# Reading a helical binder against a TPR-like protein

The surface that the binder covers is a groove between helices. It is lined mostly by greasy side chains, with a proline-rich loop along one edge and a few charged and polar groups at one end. It belongs to a TPR-like protein from Agaricomycetes, a kind of fold built from stacked helix pairs. The binder is a 94-residue minibinder, and its first long helix makes most of the contacts. All the structures are models, and each verdict on binding is a prediction drawn from the modelled interface, not a laboratory measurement.

Target sequence: MSLLLPQGVFYHPHAVCGTLLDQYWPSLTTQMSTGWASSVTPQSSTTDPAEAEAMRCLEEGTVKLEEGDVHAAKSLYRRSNEIKKSASSLFNLGVTHYHLKEYDDAISAWKESIALQPSSPDTHTNLASAYIISPVSRPDLALHHLEIASSLSPEDPEIAFNHAAVLEATGKLEESLEKYKLSQQYGVDRASVHIRNVSAKILAKRAQETQKTGKAE
Starting binder sequence: MSELERLEERLEILKGLKVRLKVEIIILNSALDELEERMEALRRSGDDGGDEIIRKLPPPIERIKEMIEILKKQVKAVEAKIEEAEKKIEKEKK

Modelled complex:
Amino acid sequence: MSLLLPQGVFYHPHAVCGTLLDQYWPSLTTQMSTGWASSVTPQSSTTDPAEAEAMRCLEEGTVKLEEGDVHAAKSLYRRSNEIKKSASSLFNLGVTHYHLKEYDDAISAWKESIALQPSSPDTHTNLASAYIISPVSRPDLALHHLEIASSLSPEDPEIAFNHAAVLEATGKLEESLEKYKLSQQYGVDRASVHIRNVSAKILAKRAQETQKTGKAE
Amino acid sequence: MSELERLEERLEILKGLKVRLKVEIIILNSALDELEERMEALRRSGDDGGDEIIRKLPPPIERIKEMIEILKKQVKAVEAKIEEAEKKIEKEKK
């Protein structure tokens, strides 16, 4: 079973390594309930029959996605969006497109989602991921959206981590280090290895530049 | 489309591929570090059974390390192609 991480802009290999560790950390799927009581299906929605059906499709799509049936999830999210277009249905539709490696369609859905809800740091982060992983990668657009996501959620450690990773990969090592440190400060422990690695890259780059100017004598 | 425009388009594609490969390496290094910490935490639980279970499972750490090395070689190959494309663009502008 693959884990989909809607907040994870970059595919984390947890799904590959997670099966090894599931035997000892059975609660890797942290209970996402909003409190001590488990949420029930929203049977109490009574106002608009189309809105109720769209919500049902949205919720059923998420169940299918958690079961690993991405095609069923995509069809349900598409149906939800057709009944009543929403930022949530477009966001989730984009997630299914991304999972299926349909990156142009994911970008299109997420751009529509932002048009309805411009202040969504998760959607900007997912756009950045799609711009990196696409067959023709666009790191410039990825950084643009990560800058927006970081501005919207400056203390989100996962956004800071993803921002740092793209900064590192584009050679902006000092900016990357600052973002990894923020990520660690706000709770992403795995940032520590990257702080060490980027610090070493900065020192090596500085040593090379000093050596080059010394050789020019 | 001119030869210069073709070379510049190829260069942008290569630069994007390099960034994608580097991001994949970063993600795998993060997973490797997290896996190593989880295995160490399992050993510290004071249970000899933890050590035995780790030995019974395939060594994903070694496989992840192998994947990282493959990606590093691909980055070097892409960097060489970028250098080649940059030299061709410089000649075409002269």

In the starting design, helix 1 of the binder runs along the target. Its Val19 rests against the target's Pro139, Ala169 and Thr170, Val23 against Ile132, and Ile26 against Ala165 and Glu168. Arg20 covers Ile132 and Ile133 and hydrogen-bonds to the backbone of Ile133 and Ser134. Lys22 touches Ala169, Ile27 touches Tyr11, Ser30 hydrogen-bonds to Arg190, and Asp33 meets Val193. From helix 2, Leu57 and Pro60 both reach the target's Leu20.

1. What does a much larger aromatic do at position 57, on helix 2, through L57W? The design is expected to be a weaker binder, so Leu57 stays. Leu57 rests on the target's Leu20; Trp57 loses that contact and instead hydrogen-bonds through its own backbone to the target's Trp25. The pose shifts, and the binder's Asp33 and Pro60 lose their contacts too. Perhaps the larger side chain does not fit where leucine did.

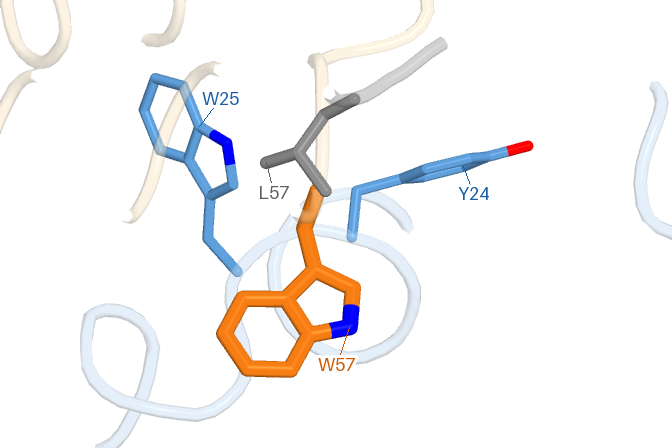
Close-up of L57W, with the old binder laid onto the new pose: old side chain gray, new one orange, and target residues Tyr24 and Trp25 blue. Only one of the repeated predictions is pictured each time, with dashes for its possible hydrogen bonds; the text follows the consensus of the predictions, so the two can differ.

2. Does trimming a helix 1 side chain that faces no target residue matter, as in L42V? Computed binding stays about level, and the best design so far is unchanged. Neither Leu42 nor Val42 has a steady contact with the target. The pose moves and the binder's Pro60 lets go of Leu20, apparently at little cost.

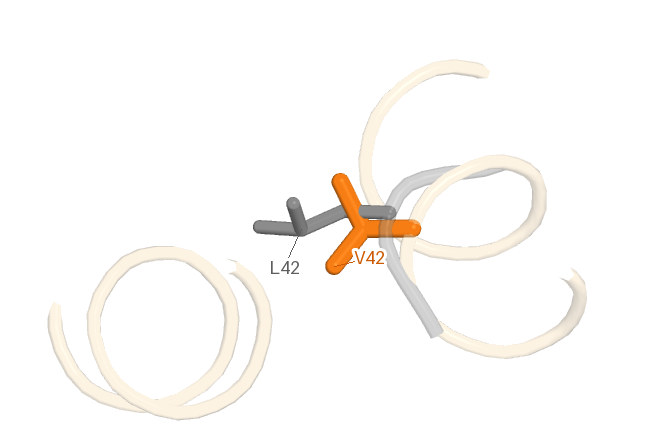
Close-up of L42V, with the old binder laid onto the new pose and no target residue near enough to be drawn.

3. Can a short polar side chain replace the long, charged one at position 20, by R20T? Computed binding goes down, and Arg20 is kept. Arg20 lies over the target's Ile132 and Ile133 and hydrogen-bonds to the backbone of Ile133 and Ser134. Thr20 keeps only Ile133 as a packing partner and one hydrogen bond, to the backbone of Ile132. Elsewhere, the binder's Met67 gains Leu20 while Pro60 loses it. Threonine is probably too short to do arginine's work here.

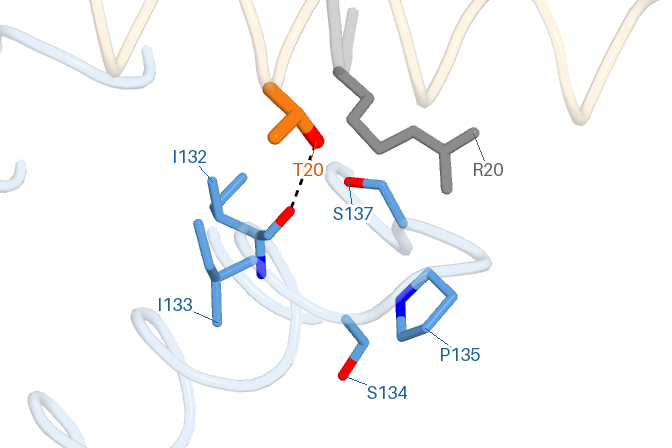
Close-up of R20T beside the target's Ile132, Ile133, Ser134, Pro135 and Ser137.

4. What if the charge at position 34 of helix 1 is reversed, with E34R? The modelled interface deteriorates badly, and Glu34 remains. Glu34 has only a glancing contact with the target's Arg190, but Arg34 places a second positive charge close to it. Repulsion between like charges is the likely reason.

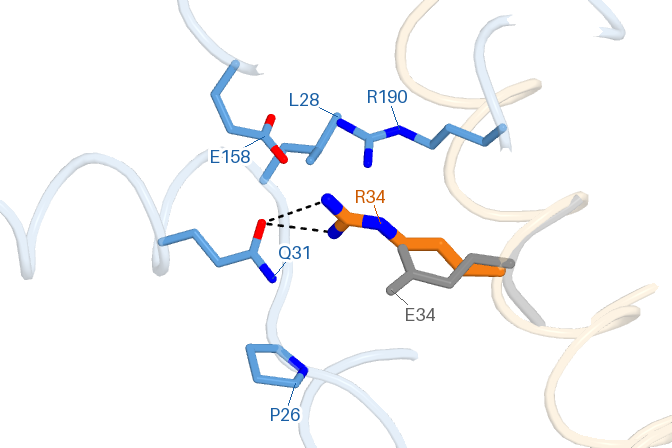
Close-up of E34R, with the old binder laid onto the new pose, near the target's Pro26, Leu28, Gln31, Glu158 and Arg190.

5. How do four substitutions fare together: V19I, L28Y and M39S on helix 1, and I53V on helix 2? The design is predicted to bind more weakly, and none is carried forward. Ile19 keeps all of Val19's contacts, with the target's Pro139, Ala169 and Thr170. Tyr28 gains Cys17 and Leu21, where Leu28 has no steady partner. Position 39 has none before or after, and Val53 gives up a faint touch on Tyr24. These contacts do not explain the drop, and no single substitution can be blamed.

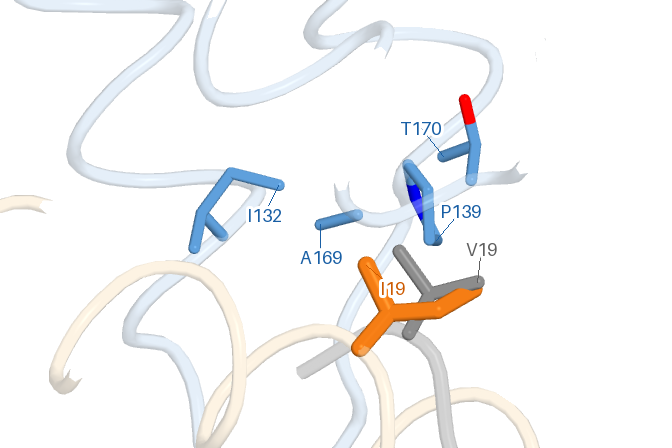
Close-up of V19I, one of the four substitutions, beside the target's Ile132, Pro139, Ala169 and Thr170.

6. Is there room for a tyrosine at position 26, in the middle of helix 1, with I26Y? This substitution is computed to be strongly unfavorable, and Ile26 stays. Ile26 sits against the target's Ala165 and Glu168. With Tyr26 the model finds no reliable placement, so there are no new contacts to interpret. Tyrosine's extra bulk may be more than this spot can hold.

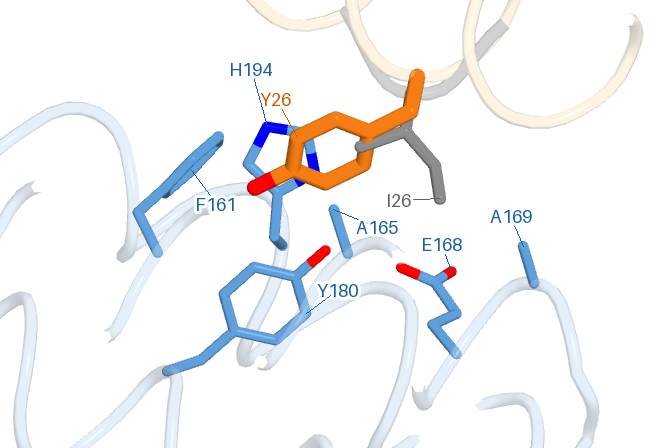
Close-up of I26Y, laid onto the earlier design's pose, near the target's Phe161, Ala165, Glu168, Ala169, Tyr180 and His194.

7. And what of a tyrosine one residue along, with I27Y? The design is expected to be a stronger binder and becomes the best design so far, so Tyr27 is carried forward. Ile27 touches only the target's Tyr11. As the pose shifts, Tyr27 settles against Phe161 and Ala165 and hydrogen-bonds to Asn162. An aromatic ring that also carries a polar group seems to suit this mixed patch.

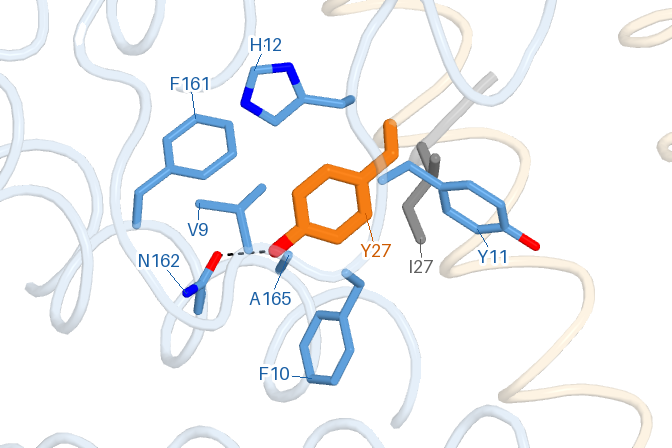
Close-up of I27Y beside the target's Val9, Phe10, Tyr11, His12, Phe161, Asn162 and Ala165.

8. What happens when the helix 1 contact face turns polar, through V19K, V23E, I26T and Y27E together? The modelled interface deteriorates severely, and all four are dropped. The replaced residues touch the target's Pro139, Ala169 and Thr170 (Val19), Ile132 and Val166 (Val23), Ala165 and Glu168 (Ile26), and Phe161, Ala165 and Asn162 (Tyr27). The new side chains have no trustworthy placement. Charged and polar groups probably suit so greasy a surface poorly, though the shares of the four cannot be separated.

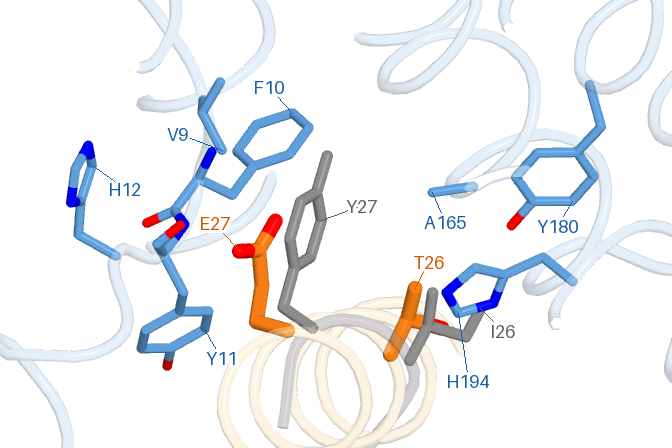
Close-up of Y27E and I26T, laid onto the earlier design's pose, near the target's Val9, Phe10, Tyr11, His12, Ala165, Tyr180 and His194.

9. Does position 67, on helix 2, need a greasy side chain, or will M67E do? Computed binding is nearly the same, and Met67 is kept. Met67 rests on the target's Val16, while Glu67 lies against Tyr11 instead. One modest contact seems to stand in for the other.

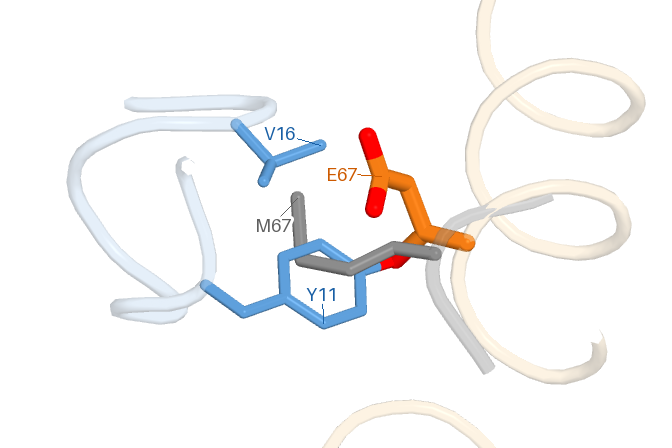
Close-up of M67E beside the target's Tyr11 and Val16.

10. What does D47S do in the loop between the binder's helices? Very little: the prediction barely moves, and Asp47 stays. Neither residue has a steady contact with the target. The pose shifts slightly, and the binder's Leu35 picks up Leu21, with no clear benefit.

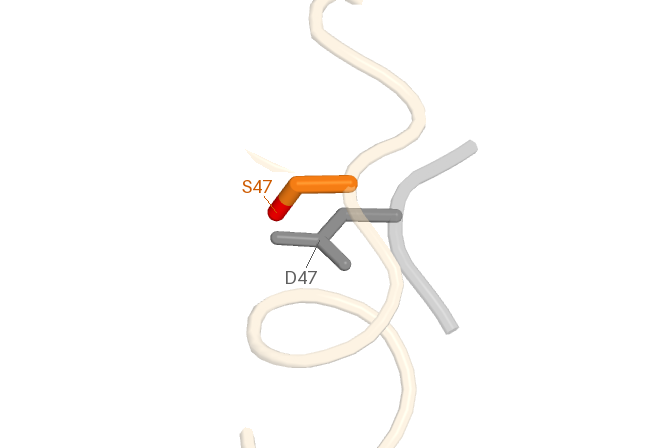
Close-up of D47S, with no target residue near enough to be drawn.

11. Can larger or greasier side chains be brought in at several places at once, with R20F, I26Y and Y27M on helix 1 and P60Y on helix 2? The design is predicted to bind far more weakly, and all four are set aside. Arg20's hold on the target's Ile132, Ile133 and Ser134 is put at risk, along with Tyr27's contacts with Phe161, Ala165 and Asn162. Pro60 has no steady partner by this stage. The model gives no dependable pose. I26Y also fares very poorly alone in the starting design, so it is a suspect, but this group does not isolate it.

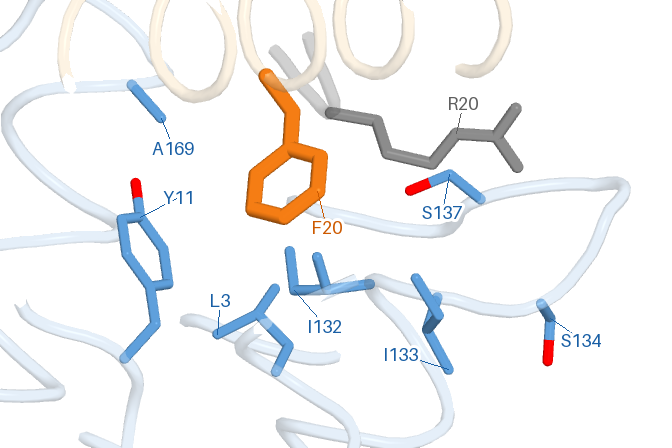
Close-up of R20F, one of the four substitutions, near the target's Leu3, Tyr11, Ile132, Ile133, Ser134, Ser137 and Ala169.

12. What do E24D, A31R and R38K on helix 1 do together with R63V on helix 2? Computed binding goes down, and none is kept. Glu24 grazes the target's Ile133, and Asp24 grazes His14. Arg31 gains Tyr24, but Lys38 loses arginine's contact with Trp25, and Val63 loses arginine's contact with Leu20. The lost contacts may outweigh the gain, but the group leaves the cause open.

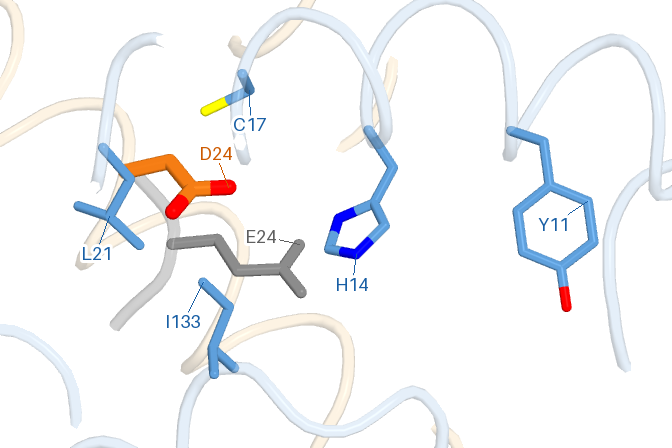
Close-up of E24D, one of the four substitutions, near the target's Tyr11, His14, Cys17, Leu21 and Ile133.

13. Would a bigger greasy side chain fill the groove better at position 23, with V23F? This one is computed to be highly unfavorable, and Val23 stays. Phe23 keeps the target's Ile132 and Val166 and adds Ala165, while the binder's Ile26 gains Ala169. More contacts, then, but a much poorer prediction, which the contacts do not explain. The ring may simply be too large here.

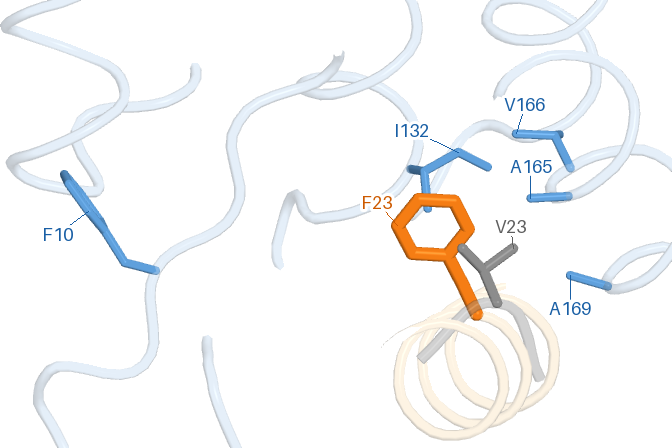
Close-up of V23F beside the target's Phe10, Ile132, Ala165, Val166 and Ala169.

14. Does a negative charge help near the target's Arg190, as in S30D? Computed binding is about unchanged, and Ser30 is kept. Ser30 only brushes Phe161, Arg190 and His194. Asp30 rests firmly on all three, with a salt bridge to Arg190 and a hydrogen bond to His194, and the binder's Tyr27 gains Tyr24 and Trp25. The opposite charges are well matched, yet the contacts do not show why this brings no gain.

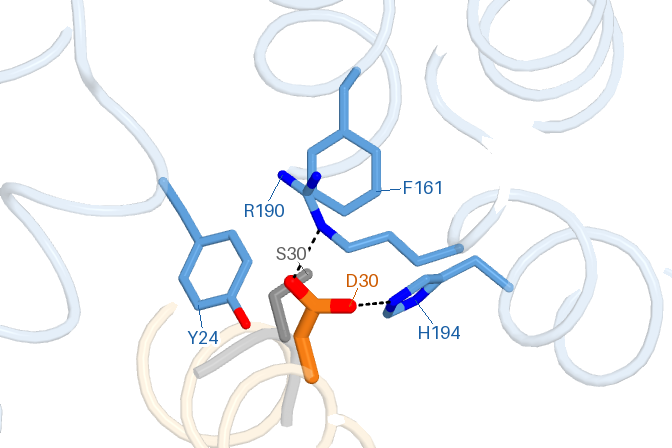
Close-up of S30D beside the target's Tyr24, Phe161, Arg190 and His194.

15. Can one positive side chain stand in for another at position 63 of helix 2, through R63K? The prediction is much the same, and Arg63 remains. Arg63 lies on the target's Leu20, and Lys63 has no steady partner. That contact alone seems to count for little.

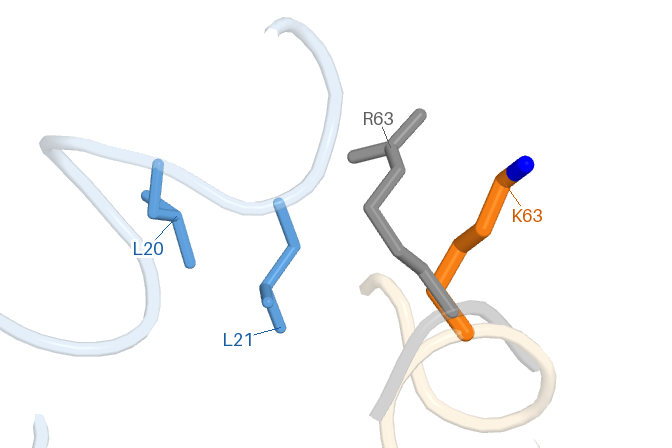
Close-up of R63K near the target's Leu20 and Leu21.

16. What comes of E12Y, R20K and E24F on helix 1, joined by P59R on helix 2? The modelled interface improves, and all four are carried forward in a new best design so far. Tyr12 packs against and hydrogen-bonds to the target's Arg138 and Asp140, where Glu12 has no steady contact. Lys20 keeps the hydrogen bonding to the backbone of Ser134, adds that of Ile133, and lies on Ile133 and Ser137. Phe24 covers Pro13, Cys17 and Ile133, which Glu24 hardly meets. Position 59 has no steady contact either way. A greasy ring plausibly suits that patch better than a charge, but the credit belongs to the group.

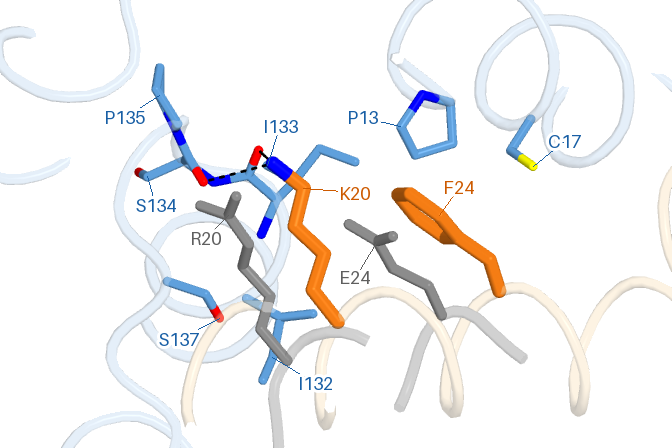
Close-up of R20K and E24F beside the target's Pro13, Cys17, Ile132, Ile133, Ser134, Pro135 and Ser137.

17. How do I26L and L35Y on helix 1 combine with M67L and Q74I on helix 2? The design is expected to be a much weaker binder, and none is adopted. Leu26 keeps the target's Ala165 and Glu168 but loses Ala169. Leu67 trades Val16 for Leu20, Tyr35 finds no steady partner, and Ile74 loses a faint touch on Leu5. The binder's Asp33 also loses Val193, although Val23, Phe24 and Leu28 gain Trp25, Leu21 and Tyr24 respectively. This mixed picture does not account for so large a fall, and no one substitution can be singled out.

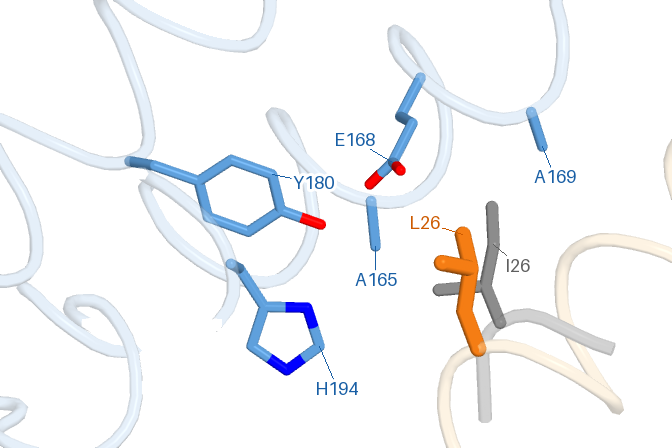
Close-up of I26L, one of the four substitutions, near the target's Ala165, Glu168, Ala169, Tyr180 and His194.

The best design overall is the one that carries E12Y, R20K, E24F, I27Y and P59R together. It is predicted to bind more tightly than the starting design, and its interface is modelled with confidence.

Final binder sequence: MSELERLEERLYILKGLKVKLKVFIIYLNSALDELEERMEALRRSGDDGGDEIIRKLPRPIERIKEMIEILKKQVKAVEAKIEEAEKKIEKEKK

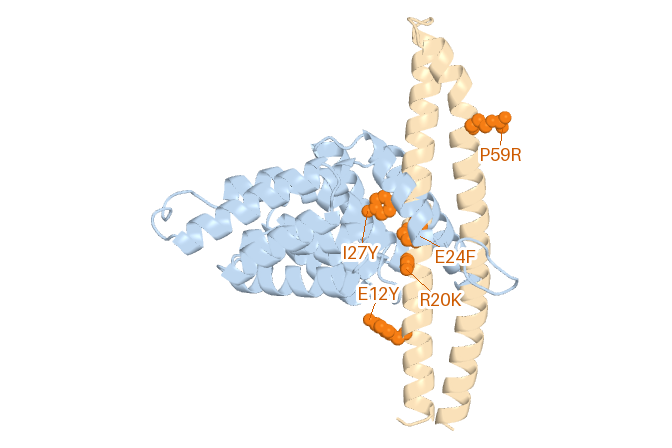
The whole final complex, with the target pale blue, the binder pale orange, and the side chains that differ from the start shown as orange spheres.

What does this target want from a binder? The predictions favor a helix that lays compact, greasy side chains along the groove. Valine at 23 and isoleucine at 26 meet the target's Ile132, Ala165, Glu168 and Ala169. Phenylalanine at 23 and tyrosine at 26 each look very poor when tried alone, so extra bulk is best avoided at both. Valine at 19 suits Pro139, Ala169 and Thr170, though its alternatives are tried only within groups.

Position 27 is where tyrosine is clearly favored over isoleucine, meeting Phe161, Ala165 and Asn162. Position 20 favors a long, positive side chain that reaches the backbone near Ile133 and Ser134. Threonine does worse there, and lysine appears in a favorable group. Tyrosine at 12, for Arg138 and Asp140, and phenylalanine at 24, for Pro13, Cys17 and Ile133, are promising but not tested separately.

Near Arg190, a positive charge at 34 is to be avoided, while serine and aspartate at 30 come out alike. On helix 2, leucine is favored over tryptophan at 57, whereas 63 accepts arginine or lysine and 67 accepts methionine or glutamate with little change. Above all, the predictions favor fit over contact count: a side chain that touches more of the target is not always expected to bind better.